Designing a nanobody against the kinase RsbW

The starting design is a nanobody of 117 residues, modelled with all three of its binding loops against a mostly helical face of RsbW, a serine/threonine-protein kinase from Eubacteriales. However plausible they look, the structures and binding effects described here are computed, not measured.

Target sequence: MLLFKKEIVGANPQMVRGLVREIMECIESWHHLEEEEDYEFRLIINELIVNGIVHGNKCFDDKVLTVIVHALDDNTISICIRDQGGGFNYREIERGIFPCDSFLLLERGRGLKIVQSICDDIKFSKNGSWISVKKSIKS

Starting nanobody: EVQLVESGGGLVQPGRSLTLSCAASGFTISGYDVGWYRQAPGKQRELVAAILGKRTFYADSVKGRFTISRDNAKNSIYLQMNSLRPEDTALYYCAATDQRDFFNQYWGQGTQVTVSS

The two are predicted to dock like this:
């Protein structure tokens, strides 16, 4: 069952809080989350979205970030993040301007290793353009 | 004023132990994820250990040797480092991230750990 889908052109770090909130509202409308589960879902979703914006799309304003959330069964959610990967805005790079330089520093050192430790399953596309995470709700 | 202040670094011989402490002031660490990071000369800062909600994470290079702990009553974060190796030489930072807003982070200035004969 589709719980959430959104395509965002030119996503940037300032959008992350709002996007996580939208996704969490959809998940909680479908299934109750205990406090620790709510925290773990927010952490997973935040790290996946930041990864797609910063490391995938490099904050370029012409790249698309796709977020898809499915209920796979009564207790299991799939979160898929797709980016357009590999691209730089060469014009901005030549000027010494990286798209992410205009935003607050993102947290260092958390990343996909932390997501992998919390979720039930993580899969990557061959070219790294999308990540799929499965996580079960125990409450 | 919000601060995280690390202490307990120093020069030690390989195989010895150190305990790093991080004192928080201006906020309470309850409700925060806490962690220790390190940066060796010429390298990027890396996560060493973290307490994320109810879970504890360790980098593979330190698992079994290092232990992170917290004492909310003392508003402090600790890193017990055993069986130290020359590769553990780095500037060690503590950090705290708000569990309700992952963009609200505080960092210490770091304490140097040097492991050499």

Numbering runs sequentially along each chain and follows no antibody scheme. In the binder's CDR1, Asp33 lies against target Tyr39, hydrogen bonds to it and forms a salt bridge with target Arg110. In CDR2, Leu52 rests on target Ile114, and Lys54 meets target Glu36 with a backbone hydrogen bond. Binder Arg55 pairs with target Glu40 and touches Ile118, but sits near the target's positive Lys135.

In CDR3, Gln99 leans on target Tyr39 and makes a backbone hydrogen bond to target Arg42, while Asp101 pairs with target Arg17. Binder Phe102 nestles among target Tyr39, Arg42, Leu43 and Asn46, and binder Phe103 covers target Val16 and Arg17. Each round mutates the best design so far, called the incumbent.

Round 1 changes binder lysine 54 to arginine, which is predicted to leave the stability of the complex about unchanged. Arginine keeps the packing and backbone hydrogen bond with target Glu36 and adds a salt bridge to it. An ion pair that competes with water often earns little, which may be the case here. The starting design remains the incumbent.

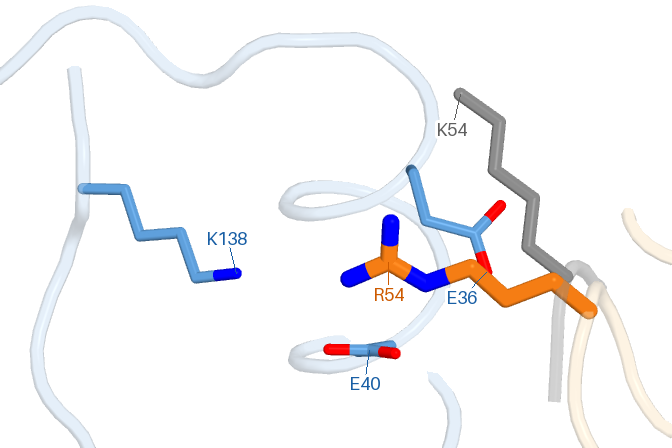
Lysine 54 to arginine, with the old side chain in gray, the new one in orange and target Glu36, Glu40 and Lys138 in blue. In every panel, a dashed line is a polar contact in that particular model; some don't hold up in repeat predictions, and the text doesn't count them.

Round 2 combines threonine 97 to valine with arginine 100 to glutamate. As I read the prediction, the pair is a large loss for binding. The original residues only graze target Arg110 and Arg42, respectively, and the variant cannot be placed reliably. Such slight contacts do not explain the loss, and neither mutation can be singled out.

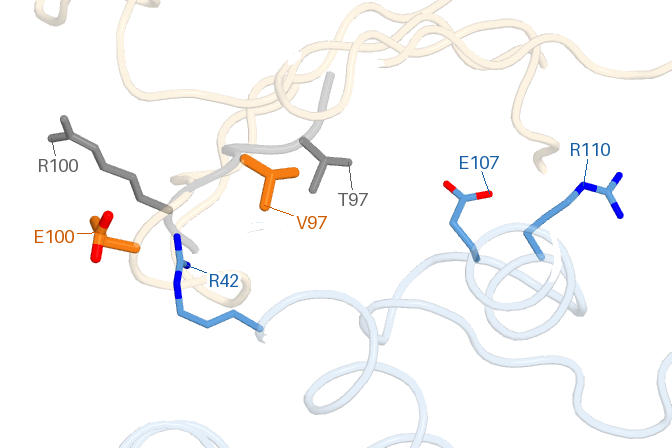
Threonine 97 to valine and arginine 100 to glutamate, near target Arg42, Glu107 and Arg110.

Round 3, glutamine 99 to phenylalanine, is expected to impair binding severely. Glutamine contacts target Tyr39 and Arg42, whereas the variant settles into no dependable position. A rigid ring may fit poorly here, or disturb the loop shape that supports the backbone hydrogen bond.

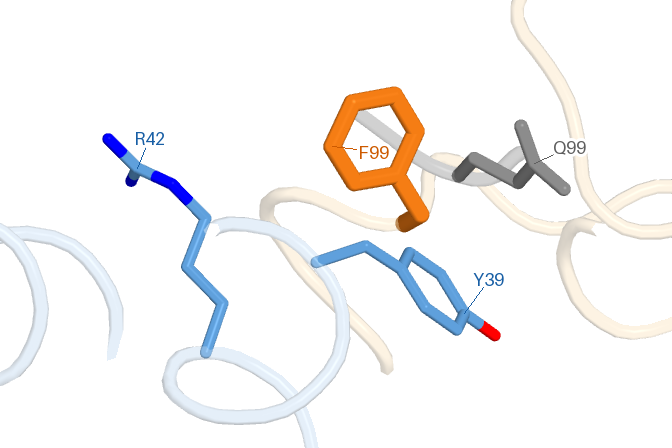
Glutamine 99 to phenylalanine, beside target Tyr39 and Arg42.

Round 4 joins glutamine 99 to tyrosine with aspartate 101 to glutamine. Relative to the incumbent, this variant is predicted to bind far worse, and its placement is uncertain. It again puts a ring at binder position 99, and it removes the charge that pairs with target Arg17. Either change could be responsible.

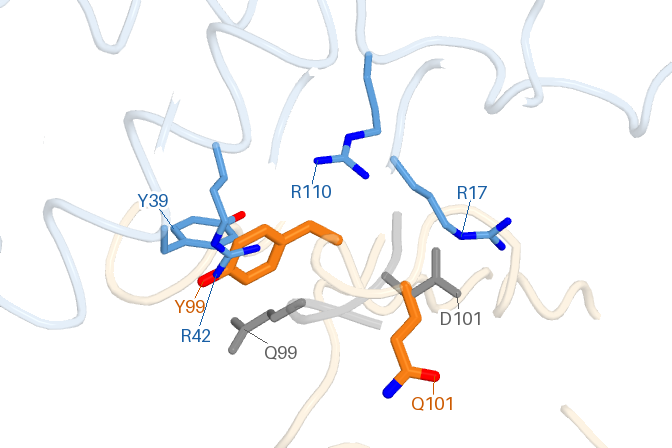
Glutamine 99 to tyrosine and aspartate 101 to glutamine, laid onto the earlier pose, with target Arg17, Tyr39 and Arg42.

Round 5 changes phenylalanine 102 to aspartate, and this form of the binder is modelled to grip the target much less tightly. The ring ordinarily fills the space among target Tyr39, Arg42, Leu43 and Asn46, and no trustworthy arrangement emerges with aspartate. A short acid presumably covers less of that surface and is costly to take out of water.

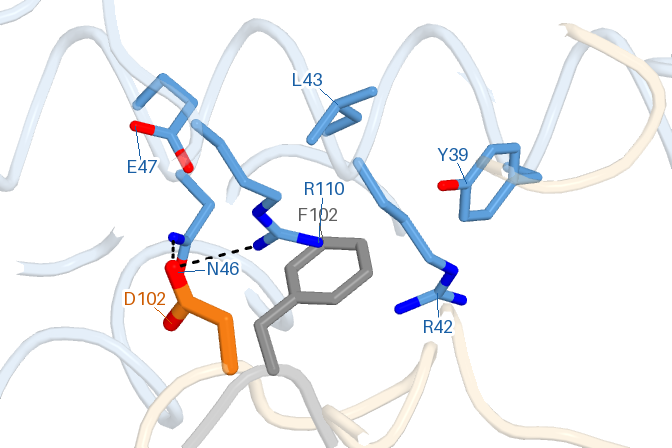
Phenylalanine 102 to aspartate, among target Tyr39, Arg42, Leu43 and Asn46.

Round 6 brings phenylalanine 102 to valine together with phenylalanine 103 to tyrosine. The computed outcome is a strongly destabilized complex, too uncertain for new contacts to be read. Valine may be too short to replace the ring against target Leu43, and tyrosine brings a hydroxyl to the ring that covers target Val16. Their effects cannot be separated.

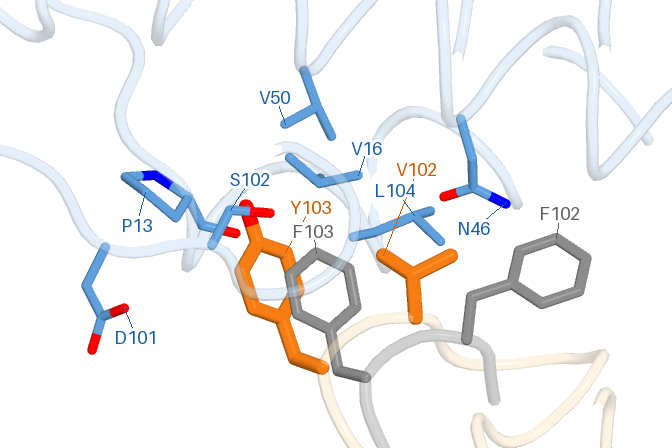
Phenylalanine 102 to valine and phenylalanine 103 to tyrosine, with target Pro13, Val16, Asn46 and Val50.

Round 7 changes phenylalanine 103 to tryptophan, which I take to be close to a non-event for predicted binding. The larger ring keeps target Val16 and Arg17, reaches target Pro13 and hydrogen bonds to target Asn46. The site evidently has room, but the added contacts bring no clear advantage, so the incumbent keeps phenylalanine.

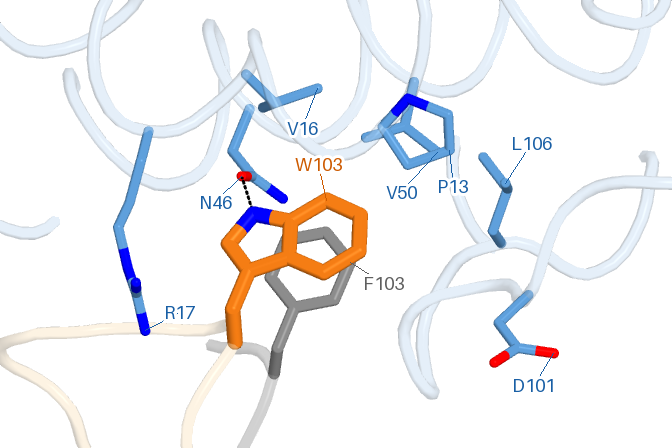
Phenylalanine 103 to tryptophan, with target Pro13, Val16, Arg17 and Asn46.

Round 8, phenylalanine 102 to glutamate, is predicted to impair binding greatly. Glutamate reaches farther than aspartate, yet it too leaves the binder without a convincing fit. The likely lesson is that the patch around target Tyr39 and Leu43 prefers a broad nonpolar partner, even with positive Arg42 at hand.

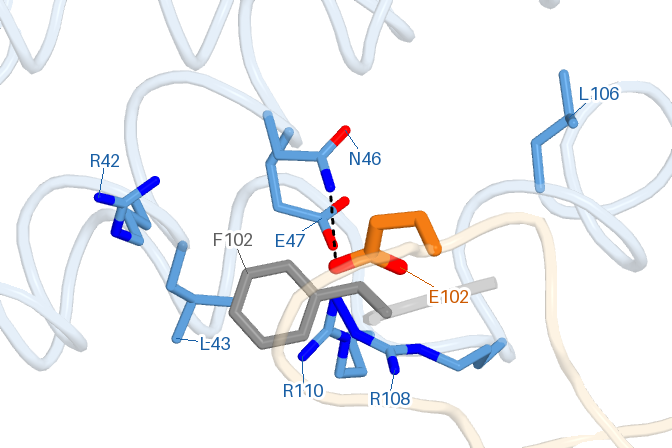
Phenylalanine 102 to glutamate, with target Arg42, Leu43, Asn46 and Arg110.

Round 9 pairs glycine 53 to asparagine with glutamine 99 to aspartate. Compared with the incumbent, the variant is expected to bind worse. Asn53 rests on target Tyr39, which glycine hardly reaches, and Asp99 preserves the contacts of glutamine. Elsewhere, binder Phe57 meets target Ser117, and binder Arg55 is no longer near target Lys135. These seemingly harmless changes do not account for the loss.

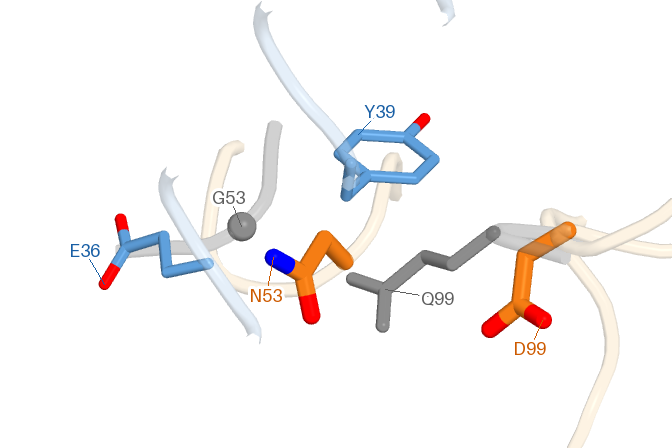
Glycine 53 to asparagine and glutamine 99 to aspartate, beside target Glu36 and Tyr39.

Round 10 introduces aspartate 33 to isoleucine and glutamine 105 to tyrosine. This form has a far weaker predicted grip and no reliable placement. Isoleucine cannot reproduce the side-chain bonds of Asp33 with target Tyr39 and Arg110, while Gln105 only brushes target Leu106 and Glu107. That makes position 33 the likelier cause, though the pair does not prove it.

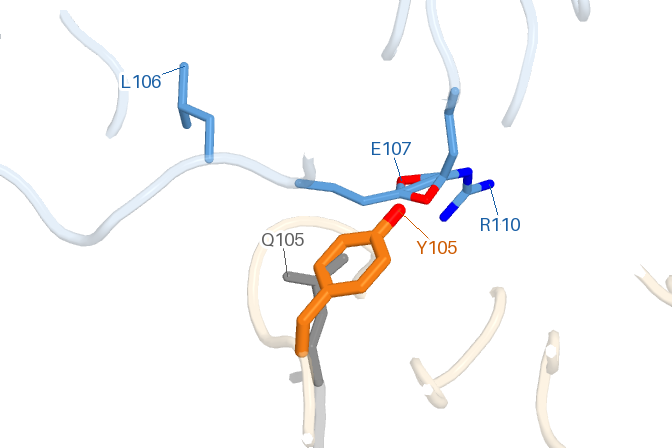
Glutamine 105 to tyrosine, laid onto the earlier pose, with target Leu106, Glu107 and Arg110.

Round 11 changes glycine 53 to aspartate, and the predicted outcome is a destabilized complex. Aspartate reaches target Tyr39 but puts a negative charge beside target Glu36, against which binder Lys54 stops packing. Binder Thr97 picks up target Leu105, and binder Arg55 parts from target Lys135. Repulsion from Glu36 plausibly outweighs these gains, and the starting design still stands.

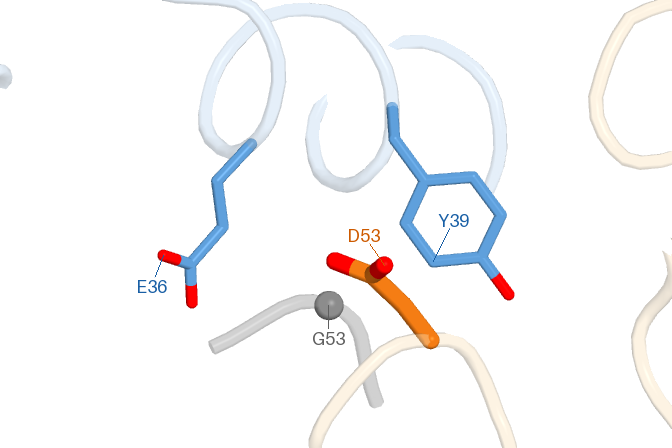
Glycine 53 to aspartate, beside target Glu36 and Tyr39.

Round 12 combines glycine 53 to tyrosine with arginine 55 to serine. The way I see it, the pair is a predicted gain for binding. The binder shifts, Tyr53 lies against target Glu36 and Tyr39, and binder Lys54 loses its packing on Glu36. Ser55 makes no lasting contact, giving up target Glu40 and Ile118 but escaping the like charge of Lys135. Better filling at 53 or less repulsion at 55 could explain the gain. Both mutations pass into the new incumbent.

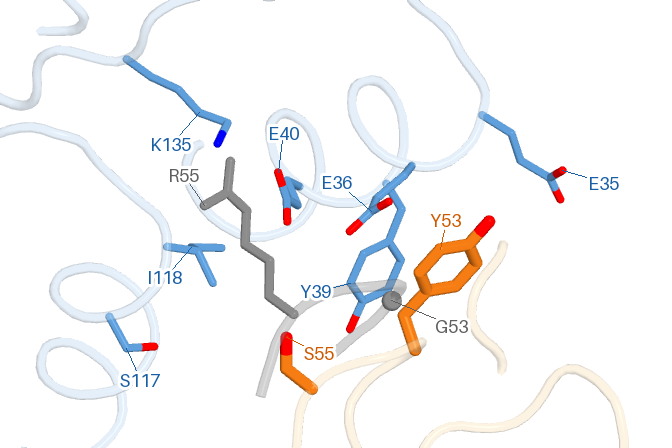
Glycine 53 to tyrosine and arginine 55 to serine, with target Glu36, Tyr39, Glu40, Ile118 and Lys135.

Round 13, leucine 52 to threonine, is computed to impair binding sharply. Leucine makes a hydrophobic contact with target Ile114, and with threonine the binder's position becomes doubtful. The shorter, more polar side chain probably cannot maintain that contact.

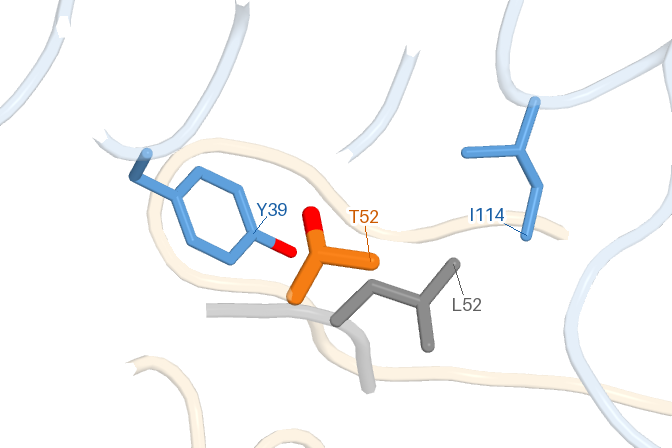
Leucine 52 to threonine, with target Tyr39 and Ile114.

Round 14 couples threonine 97 to tyrosine with aspartate 101 to glutamine. Against the incumbent, predicted binding is far worse, with no credible geometry. Binder Thr97 only skims the target's own Phe103, so a bulky ring might crowd that area, while glutamine cannot keep the salt bridge to target Arg17. As in round 4, the loss of binder Asp101 is not tested alone.

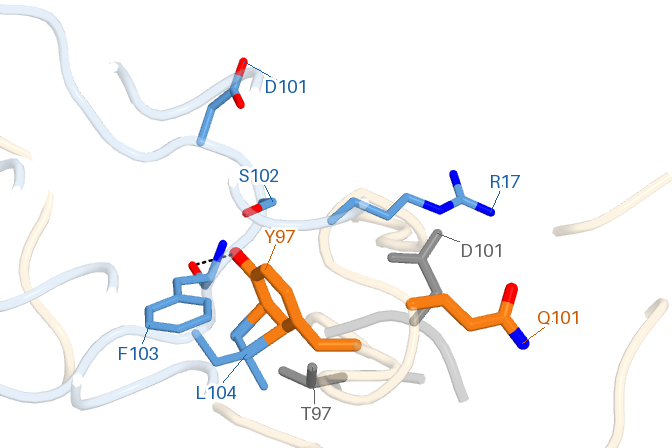
Threonine 97 to tyrosine and aspartate 101 to glutamine, with the target's Arg17, Ser102, Phe103 and Leu104.

Round 15 changes tyrosine 53 to arginine, and this form is predicted to grip the target more tightly. Arginine retains the packing on target Glu36 and Tyr39, extends to target Glu35 and forms salt bridges with both glutamates. The binder shifts again, so that its Asp33 packs and pairs with target Arg110 and its framework Leu47 meets target Ile114. A long positive side chain seems to suit this acidic patch, consistent with the loss on aspartate. This variant becomes the incumbent.

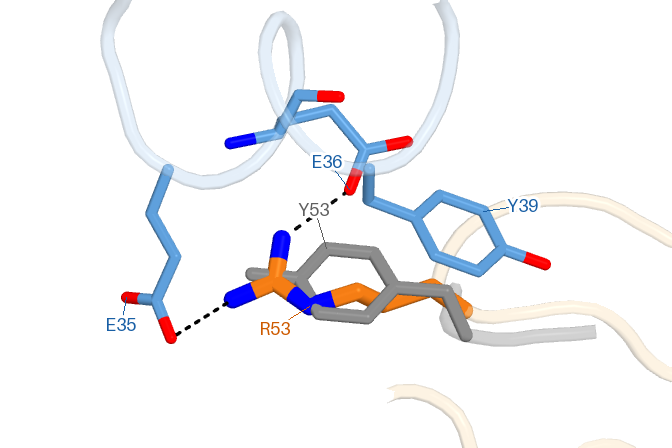
Tyrosine 53 to arginine, with target Glu35, Glu36 and Tyr39.

Round 16 makes lysine 54 to histidine along with phenylalanine 102 to aspartate. The modelled outcome is a greatly destabilized complex. His54 stays against target Glu36 and hydrogen bonds to it, while binder Arg53 trades packing on target Glu35 for a backbone hydrogen bond to Tyr39. Asp102 keeps target Asn46 and forms salt bridges with target Arg42 and Arg110, but the ring's packing on Tyr39, Arg42 and Leu43 is gone. Given round 5, the missing ring is the probable cause, and the new ion pairs do not appear to compensate.

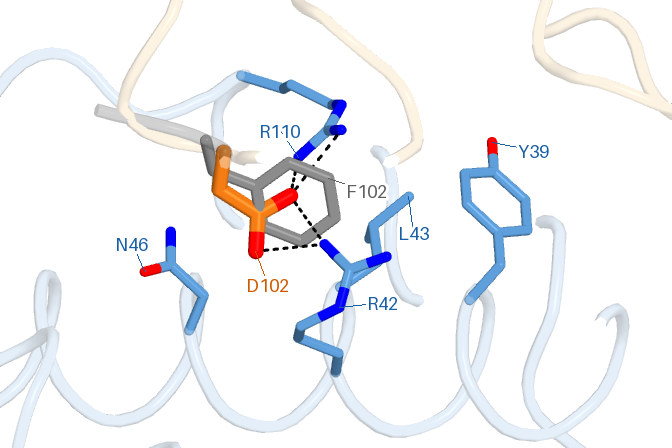
Phenylalanine 102 to aspartate, with target Tyr39, Arg42, Leu43, Asn46 and Arg110.

Round 17 changes phenylalanine 102 to glutamine, which is expected to bind worse than the incumbent. Glutamine still touches target Arg42, Leu43 and Asn46 and hydrogen bonds to Arg110, but loses Tyr39. Binder Tyr37 reaches target Arg110, and binder Arg53 and Phe103 gain backbone hydrogen bonds to target Tyr39 and Asn46, respectively, while binder Gln99 loses its own to Arg42. The setback is milder than with the acids, perhaps because a neutral side chain is easier to bury.

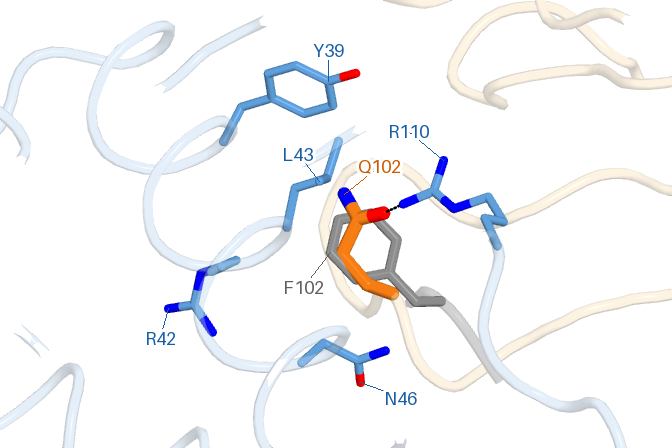
Phenylalanine 102 to glutamine, among target Tyr39, Arg42, Leu43, Asn46 and Arg110.

Round 18 combines aspartate 33 to glycine with phenylalanine 103 to isoleucine. This form is computed to hold the target far less tightly, and where it sits is unclear. Glycine removes the side chain that engages target Tyr39 and Arg110, and isoleucine replaces the ring now spanning target Val16, Arg17 and Leu106. Either loss, or both, may matter.

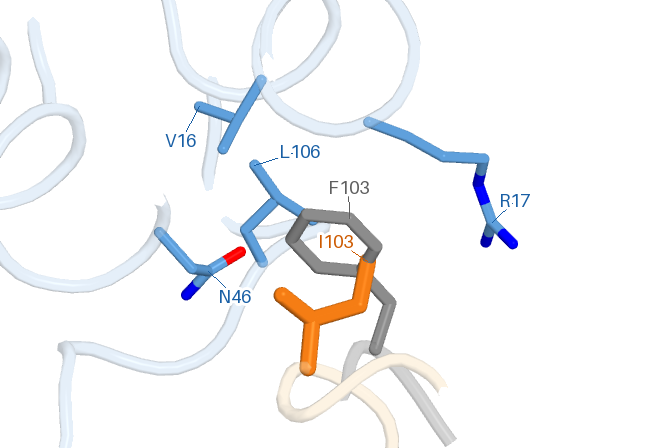
Phenylalanine 103 to isoleucine, laid onto the earlier pose, with target Val16, Arg17, Asn46 and Leu106.

The best design overall comes from round 15 and differs from the start by glycine 53 to arginine and arginine 55 to serine. It is predicted to bind better than the start, with moderate confidence in the modelled interface.

Final nanobody: EVQLVESGGGLVQPGRSLTLSCAASGFTISGYDVGWYRQAPGKQRELVAAILRKSTFYADSVKGRFTISRDNAKNSIYLQMNSLRPEDTALYYCAATDQRDFFNQYWGQGTQVTVSS

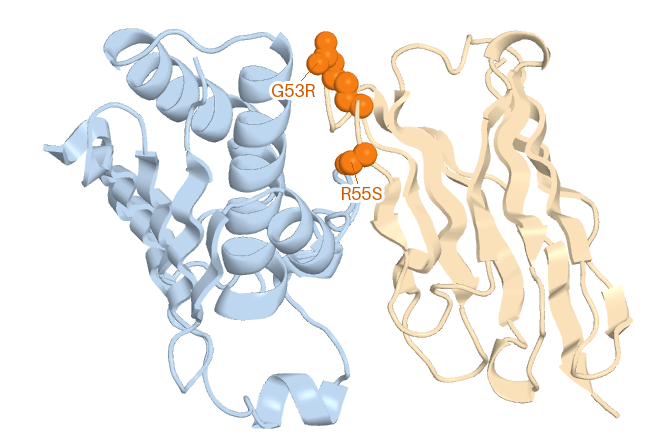
The whole final complex, with the target in pale blue, the binder in pale orange and its mutated Arg53 and Ser55 as orange spheres.

Against this target, the predictions favor nonpolar anchors flanked by matching charges. Single mutations give the clearest support to phenylalanine at binder position 102, against target Tyr39, Arg42, Leu43 and Asn46, to leucine at 52, against target Ile114, and to arginine at 53, facing target Glu35 and Glu36. They also favor glutamine over a ring at 99, and accept phenylalanine or tryptophan at 103 and lysine or arginine at 54. The binder's aspartates at 33 and 101, opposite target Arg110 and Arg17, look worth keeping, as does serine at 55, though that evidence comes only from paired mutations.

The predictions disfavor an acid at binder position 53, a small polar residue at 52, an aromatic at 99, and a polar or especially an acidic replacement at 102. Extra hydrogen bonds and salt bridges are not expected to pay for the loss of a well-seated ring.